The target is a bacterial DUF3850 domain-containing protein.

Target sequence: MRTDFYEADEFTGSKGQHYATIDSDYRWEKGDEVWLDTAQGRFKLRVTWVVVNVATDGTVTRELLGLRV

Starting antibody Fv, numbered sequentially along each chain: VH: EVQLVESGGGLVQPGGSLRLSCAASGFTPGIRYMSWVRQAPGKGLEWVATINLNTGDTYYLDSVKGRFTISRDSSKNTLYLQMNSLRAEDTAVYYCAPIYNKRLVYWGQGTLVTVSS VL: DIQMTQSPSSLSASVGDRVTITCKASQNINSFVAWYQQKPGKAPKTLIYLDDLLETGVPSRFSGSGSGTDFTLTISSLQPEDFATYFCLQSFGGQPTFGQGTKVEIK

Co-folded model of the target and the binder:
């Protein structure tokens, strides 16, 4: 399953900067912490939202929003 | 060192106007939100307004919408709160504070606004 | 509008006591709770943010916990300098609201 990691906005909680795209079936939940290696460095994200997107063609993707901790 | 200095408070009659200023210095890069928070004498804290410094988007407490305007002057690194149609219940110390990582990370000393006939 | 109901309104305790302050949110707010300390005549300062993260320079006797709607600030061993009023803040969804405050008095 395509999984995208985003920054959660520091005030609204809305989807912000994109951090990573992976293919994974691991089930993250709110409150989980994940280390990300990016071109801009390594940092830890606390997951604040898990959003599942279902397209009309049946495609399922997942977005994880988080705050750097 | 981050420094926040509020000014512009004073005594004003109901229906009057006042403009508060917050001079900011010493910020780390990456502060995207600035807020006004108020505290009536002897009372609790109340969030008033927030501005996104990058987009200019603004957010207001419902009771101040249409009366208060938050803005900033990027050339002076100064935050403003224009308060119109003031009411007795707007009497408070007003603090400016940036938001970083879901908290009001620094607070100024506050400026007192008194709305009294 | 999300309301935060903070309790107790005030408490008295002795040095060394464990003190617990609670906030209940009117809806699920995830972990978006911060705790502030305010001493008379001073601006507030942050103790805890994102439910359980300790702000830099805050003593480890302060801790936060909670889930969903129920959140707690704990002072594990009350010190004389902890005389203050404490506030919770929810920051879920862009309209922050404070609890009404808890005044902690040292016996």
């Amino acid at each position: 399953m395509r999984t995208d990691f985003y920054e959660a906005d520091e005030f609204t909680g809305s989807k912000g900067q994109h951090y990573a795209t992976i293919d994974s079936d691991y089930r993250w939940e709110k409150g989980d912490e994940v280390w990300l290696d990016t071109a801009q460095g390594r940092f830890k994200l606390r997951v604040t939202w898990v959003v599942v997107n279902v397209a009309t063609d049946g495609t399922v993707t997942r977005e994880l929003l988080g705050l750097r901790v | 060192e981050v420094q926040l200095v509020e000014s512009g408070g004073g005594l004003v009659q109901p229906g009057g106007s006042l403009r508060l200023s917050c001079a900011a210095s010493g910020f780390t890069p990456g502060i995207r939100y600035m807020s006004w928070v108020r505290q009536a004498p002897g009372k609790g804290l109340e969030w008033v307004a927030t501005i996104n410094l990058n987009t200019g988007d603004t957010y207001y407490l419902d009771s101040v919408k249409g009366r208060f305007t938050i803005s900033r002057d990027s050339s002076k690194n100064t935050l403003y709160l224009q308060m119109n149609s003031l009411r007795a219940e707007d009497t408070a110390v007003y603090y400016c504070a940036p938001i970083y990582n879901k908290r009001l990370v620094y607070w100024g000393q506050g400026t007192l606004v008194t709305v009294s006939s | 509008d999300i309301q935060m109901t903070q309790s107790p309104s005030s408490l008295s305790a002795s040095v060394g006591d464990r003190v617990t302050i609670t906030c209940k949110a009117s809806q699920n707010i995830n972990s978006f709770v911060a705790w502030y300390q305010q001493k008379p005549g001073k601006a507030p300062k942050t103790l805890i943010y994102l439910d359980d993260l300790l702000e830099t320079g805050v003593p480890s006797r302060f801790s936060g916990s909670g889930s969903g709607t129920d959140f707690t600030l704990t002072i594990s061993s009350l010190q004389p300098e902890d005389f203050a009023t404490y506030f919770c803040l929810q920051s879920f969804g862009g309209q922050p609201t404070f609890g009404q405050g808890t005044k902690v008095e040292i016996k």

All structures and outcomes here come from computer prediction, and none was measured in an experiment.

The first step, heavy Gly30Asp, performed on a par with the starting design in silico and was not kept. The glycine in CDR-H1 had only grazed target Glu10, and the aspartate found no steady partner.

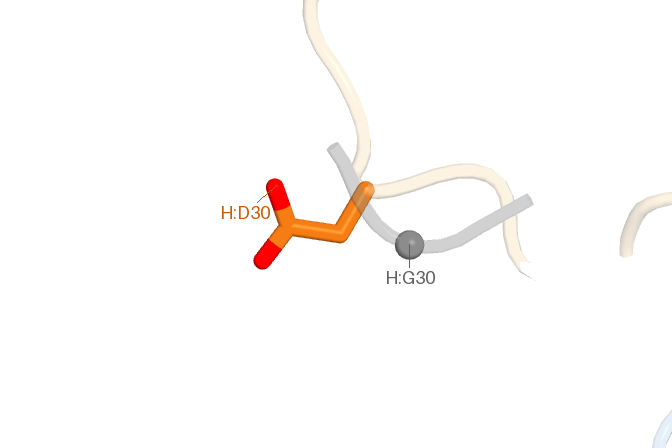
Heavy Gly30Asp, with the old side chain gray and the new one orange; target residues, blue in close-ups, are too distant to appear here. Only one of the repeated predictions is pictured each time, with dashes for its possible hydrogen bonds; a bond that most other predictions lack is treated as absent in the text.

Heavy Tyr100Leu/Lys102Ala also left performance about level and was set aside. In CDR-H3, Tyr100 had packed against target Glu10, while Lys102 had lain against target Glu10 and Leu67 and hydrogen-bonded to the backbone of target Phe11. Their smaller replacements made only glancing contact, suggesting that neither original side chain was essential.

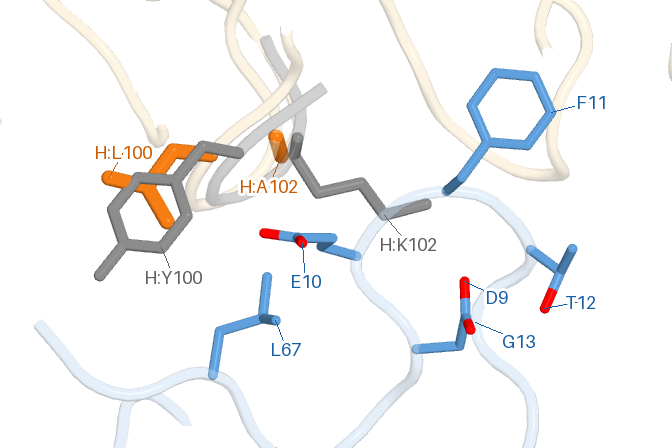
Heavy Tyr100Leu/Lys102Ala beside target Glu10, Phe11 and Leu67.

Light Ser91Asn outperformed the starting design in silico and became the running best. The CDR-L3 serine had scarcely reached target Phe11, whereas asparagine packed against it and hydrogen-bonded to its backbone, probably thanks to its longer reach. Light Asn30 and Ser31 also picked up contacts with target Lys30.

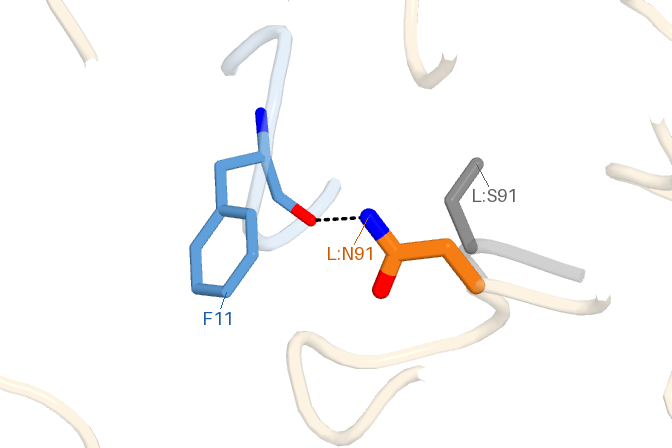
Light Ser91Asn beside target Phe11.

Heavy Ile99Leu with light Pro96Phe outperformed that design, and both swaps were carried forward. Leucine extended the isoleucine's packing from target Phe11 to Glu10, and phenylalanine took over the proline's contact with Phe11. Heavy Lys102 gained backbone hydrogen bonds, while heavy Arg32 lost its salt bridge to target Glu7. A fuller hydrophobic enclosure of Phe11 may explain the gain, though neither swap was tested alone.

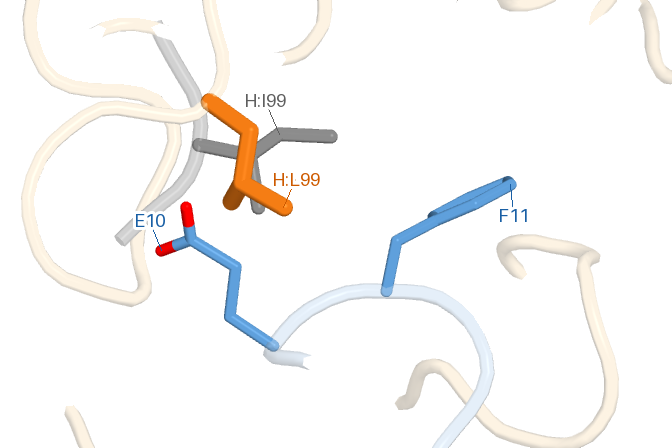
Heavy Ile99Leu beside target Glu10 and Phe11.

With light Ile29Asn, the design underperformed the running best. The backbone of Ile29, in CDR-L1, had hydrogen-bonded to target Lys30, but the asparagine merely brushed target Trp49. The hydrophobic side chain may have been holding the loop in position for that bond.

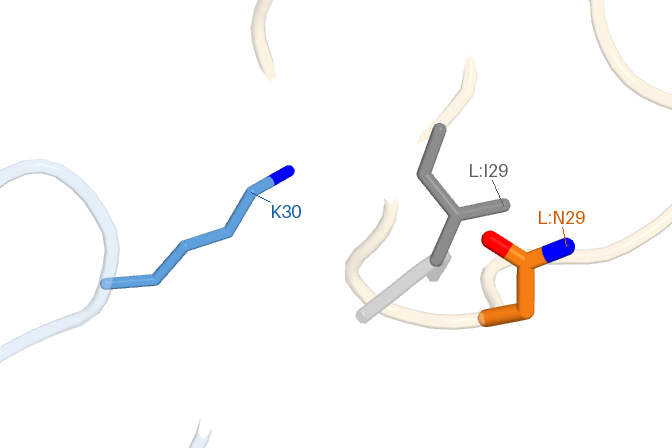
Light Ile29Asn near target Lys30.

Heavy Tyr100His with light Ile29Thr likewise underperformed. Histidine grazed target Glu10, where the tyrosine no longer had a steady contact. Threonine, like asparagine before it, gave up the bond to target Lys30, and heavy Arg32 lost a salt bridge to target Asp9. The repeated loss at light 29 suggested a poor site for polar residues, although the histidine may have contributed.

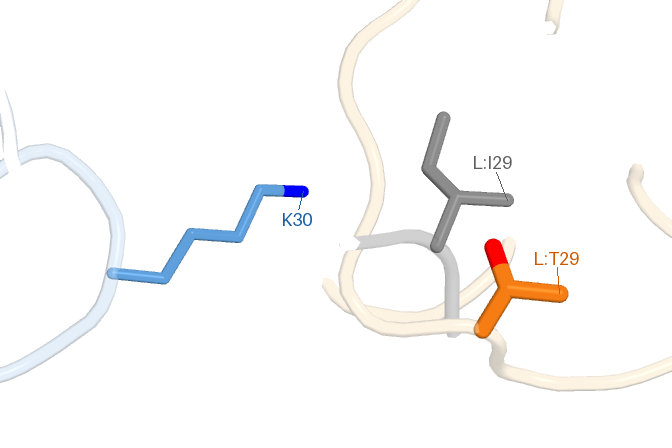
Light Ile29Thr near target Lys30.

The next step, light Asn91Thr, underperformed by a wide margin in silico. In the running best, Asn91 hydrogen-bonded to the backbone of target Glu10. Threonine lost that bond and hardly met target Phe11, and heavy Lys102 lost its bonds to target Glu10 and Arg68. The short, branched side chain apparently fitted this site poorly.

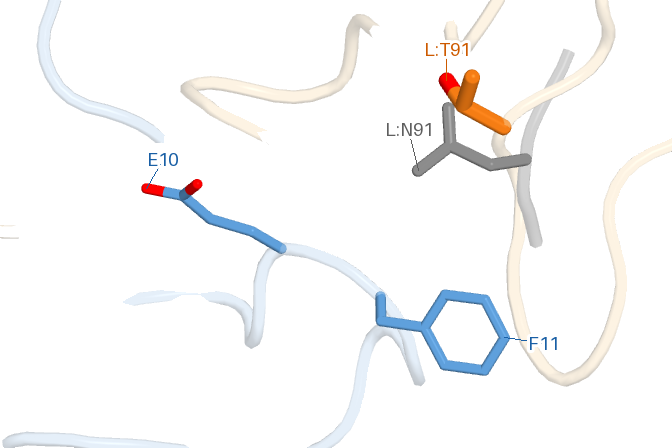
Light Asn91Thr beside target Glu10 and Phe11.

Heavy Tyr33Met underperformed severely. The CDR-H1 tyrosine had hydrogen-bonded to target Asp9 and packed against target Asp9, Glu10 and Phe11. Methionine offers neither a hydroxyl nor a flat ring, but the variant's complex could not be modelled reliably, so its contacts remained uncertain.

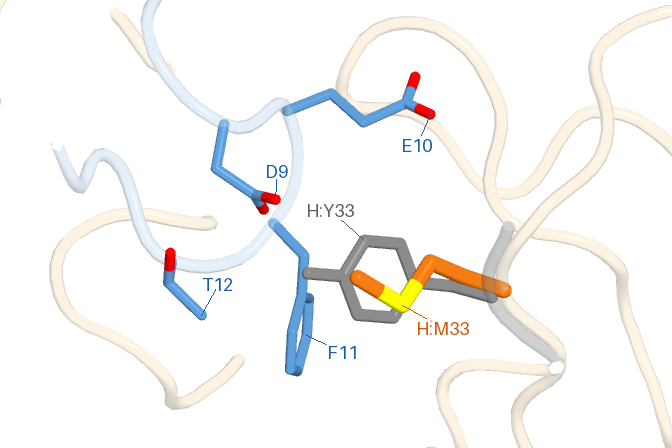
Heavy Tyr33Met, laid onto the earlier design's pose, beside target Asp9, Glu10 and Phe11.

Heavy Leu99Ser/Asn101Leu/Lys102Gln with light Asn91Pro outperformed the running best and replaced it. Serine surrendered most of the leucine's packing, but the backbones of heavy Tyr100 and Leu101 now hydrogen-bonded to target Glu10. Gln102 kept the lysine's backbone bond to Glu10 and its packing on target Leu67, and traded a bond to the backbone of target Arg68 for one to that of Glu10. Proline exchanged the asparagine's hydrogen bond for packing on target Phe11, and light Gly94 formed a backbone-to-backbone bond with Phe11. Backbone amides are good partners for a carboxylate, so the network around Glu10 plausibly helped, but no single swap could be credited.

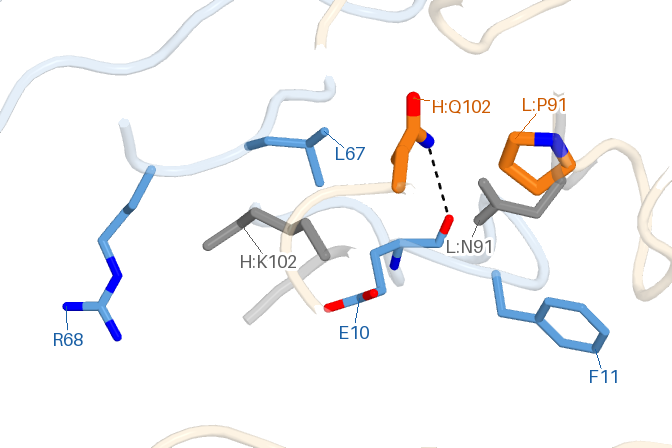
Heavy Lys102Gln and light Asn91Pro near target Glu10, Phe11, Leu67 and Arg68.

Heavy Thr50Tyr greatly underperformed the new running best. Both residues packed against target Phe11 from CDR-H2, but with tyrosine present, heavy Trp47 and Tyr59 lost their contacts with Phe11, and Tyr59 also left target Thr12. The bulky ring probably crowded the pocket.

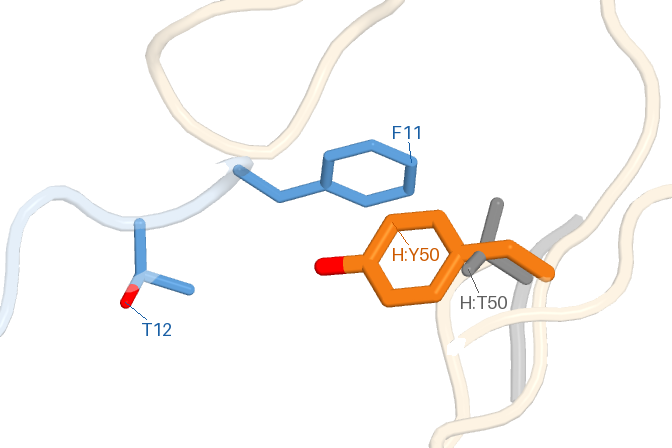
Heavy Thr50Tyr beside target Phe11 and Thr12.

After heavy Tyr100Trp/Leu101Met, the design underperformed in silico. Both positions lost their backbone bonds to target Glu10, and light Pro91 came away from target Phe11. Methionine reached target Val69, but that hydrophobic contact seemingly did not compensate.

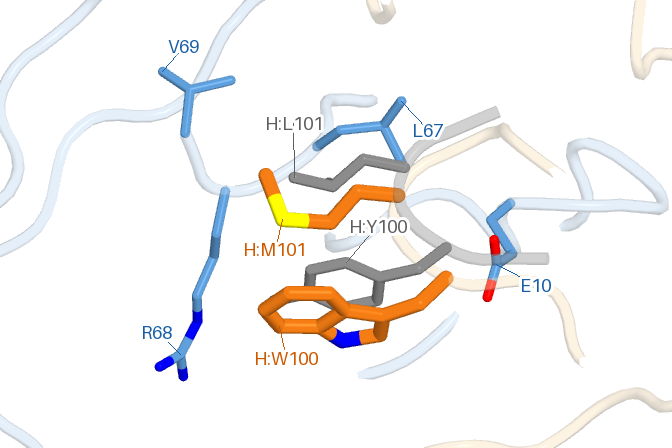
Heavy Tyr100Trp/Leu101Met near target Glu10, Leu67, Arg68 and Val69.

Heavy Ser99Leu with light Gly93Ile/Gly94Tyr/Phe96Arg also underperformed. Leucine restored packing on target Glu10 and Phe11, and isoleucine, like the glycine it replaced, stayed peripheral. Tyrosine lost the backbone bond from Gly94 to Phe11. Arginine still lay against Phe11, but heavy Trp47 and light Pro91 no longer did. A charge beside the aromatic ring, or a less flexible CDR-L3, could account for the decline.

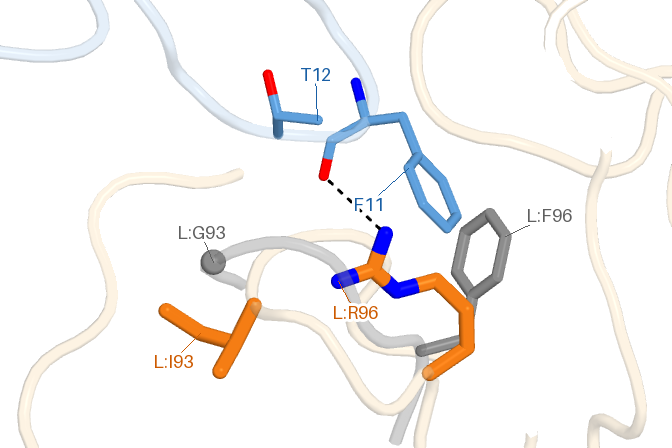
Light Gly93Ile/Phe96Arg near target Phe11 and Thr12.

Heavy Tyr100Pro with light Asp52Glu/Leu53Pro/Gly94Ser underperformed heavily. Glu52 preserved the CDR-L2 salt bridge to target Arg46, Pro53 added packing there, and Ser94 kept the backbone bond to target Phe11. Pro100, however, has no amide hydrogen to donate and lost the bond to target Glu10. Heavy Gln102 lost a bond to Glu10 too, and light Ile29 its bond to target Lys30, so the cost may have been spread across several loops.

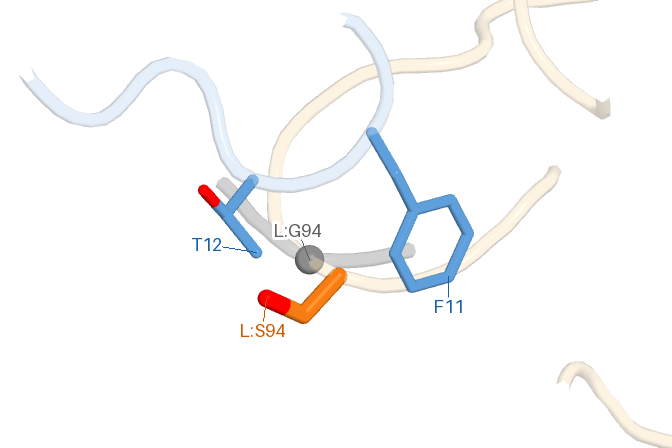
Light Gly94Ser beside target Phe11 and Thr12.

Heavy Thr50Ser/Ser99Lys/Gln102Val with light Asn30Gln underperformed by a large margin. Ser50 still packed against target Phe11, Lys99 gained a salt bridge and a hydrogen bond to target Glu10, and Gln30 added a backbone bond to target Trp49. Valine could not reproduce the glutamine's side-chain bond to the Glu10 backbone, heavy Tyr100 lost its bond to Glu10, and light Pro91 left Phe11. With so much gained as well as lost, the contacts did not explain the size of the drop.

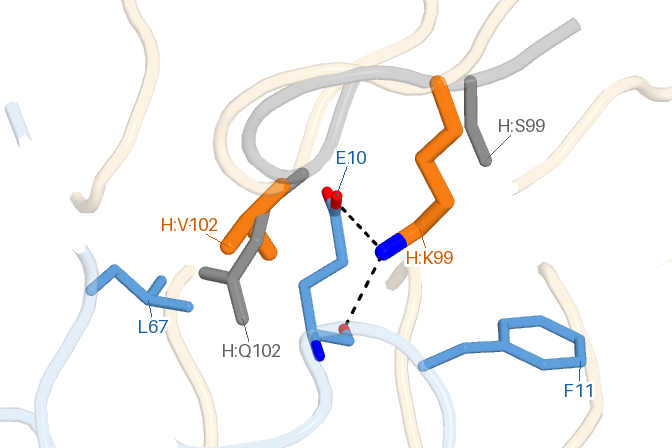
Heavy Ser99Lys/Gln102Val near target Glu10, Phe11 and Leu67.

Heavy Tyr33Met with light Leu50Ile/Leu53Gly/Gly94Lys underperformed in silico. This time methionine was modelled against target Glu10 and Phe11, without the tyrosine's contacts to target Asp9. Ile50 added packing on target Arg46 and Val69, Gly53 made no steady contact, and Lys94 kept its backbone bond while reaching target Thr12. Given the earlier result for Tyr33Met alone, that swap was a likely contributor.

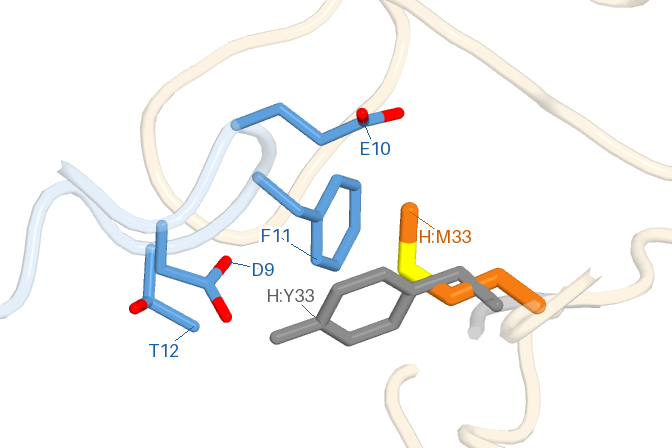
Heavy Tyr33Met beside target Asp9, Glu10 and Phe11.

Light Pro91Thr sharply underperformed the running best. The proline's packing on target Phe11 dwindled to a glancing touch, and backbone bonds from heavy Tyr100 to target Glu10 and from light Ile29 and Ser31 to target Lys30 disappeared. Threonine had now fared poorly against both asparagine and proline, perhaps because it neither bonded nor packed well here.

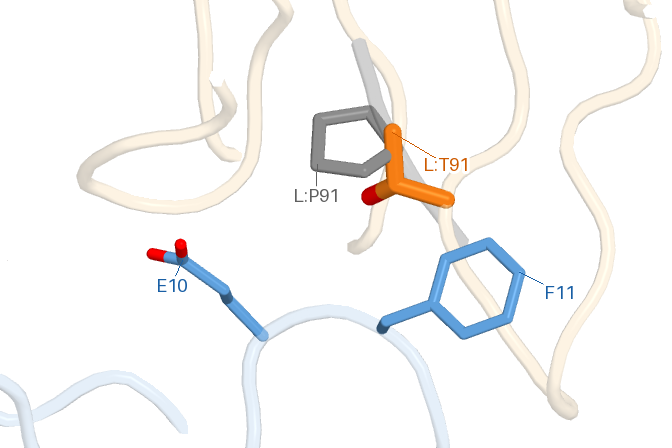
Light Pro91Thr beside target Glu10 and Phe11.

Heavy Tyr59Phe with light Asn30Leu/Phe32Leu/Leu50Tyr underperformed substantially. Phe59 and Leu30 retained their predecessors' packing, and Tyr50 gained contacts with target Leu67, Arg68 and Val69. Light Phe32 had spanned target Lys30, Gly31, Arg46 and Thr48, whereas leucine reached only Arg46, and light Pro91 lost target Phe11. Removing the broad ring was a plausible cause, though it was not isolated.

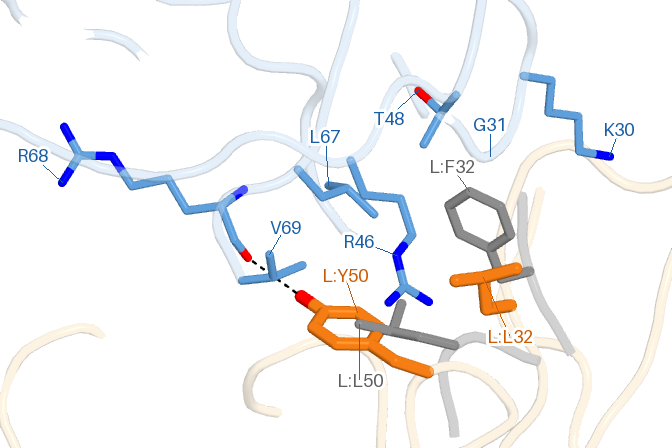
Light Phe32Leu/Leu50Tyr near target Lys30, Gly31, Arg46, Thr48 and Leu67.

The best design overall carried heavy Ile99Ser/Asn101Leu/Lys102Gln and light Ser91Pro/Pro96Phe. It far outperformed the starting design in silico, with a confidently predicted interface.

Final sequence: VH: EVQLVESGGGLVQPGGSLRLSCAASGFTPGIRYMSWVRQAPGKGLEWVATINLNTGDTYYLDSVKGRFTISRDSSKNTLYLQMNSLRAEDTAVYYCAPSYLQRLVYWGQGTLVTVSS VL: DIQMTQSPSSLSASVGDRVTITCKASQNINSFVAWYQQKPGKAPKTLIYLDDLLETGVPSRFSGSGSGTDFTLTISSLQPEDFATYFCLQPFGGQFTFGQGTKVEIK

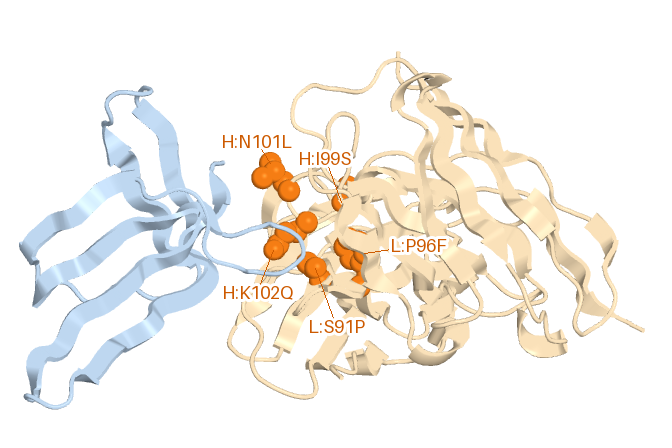
The final complex, with the target pale blue, the binder pale orange and side chains that differ from the start as orange spheres.

The predictions favor a binder that grips the target loop from Asp9 to Thr12. Target Phe11 is best served by a snug, largely hydrophobic pocket: aromatics at heavy 47, heavy 59 and light 96, a compact threonine at heavy 50 and proline at light 91, with the backbone of light Gly94 bonding alongside. Target Asp9 pairs with the tyrosine at heavy 33, and target Glu10 with the backbone of heavy 100 to 102 and the glutamine at 102. On the neighboring patch, the models favor light Ile29 for the backbone bond to target Lys30, a broad ring at light 32 and an acidic residue at light 52 facing target Arg46.

The predictions disfavor tyrosine at heavy 50, methionine at heavy 33, threonine at light 91 and small polar residues at light 29. They also counsel against combinations that add contacts at the expense of the backbone bonds to target Glu10 or the enclosure of target Phe11.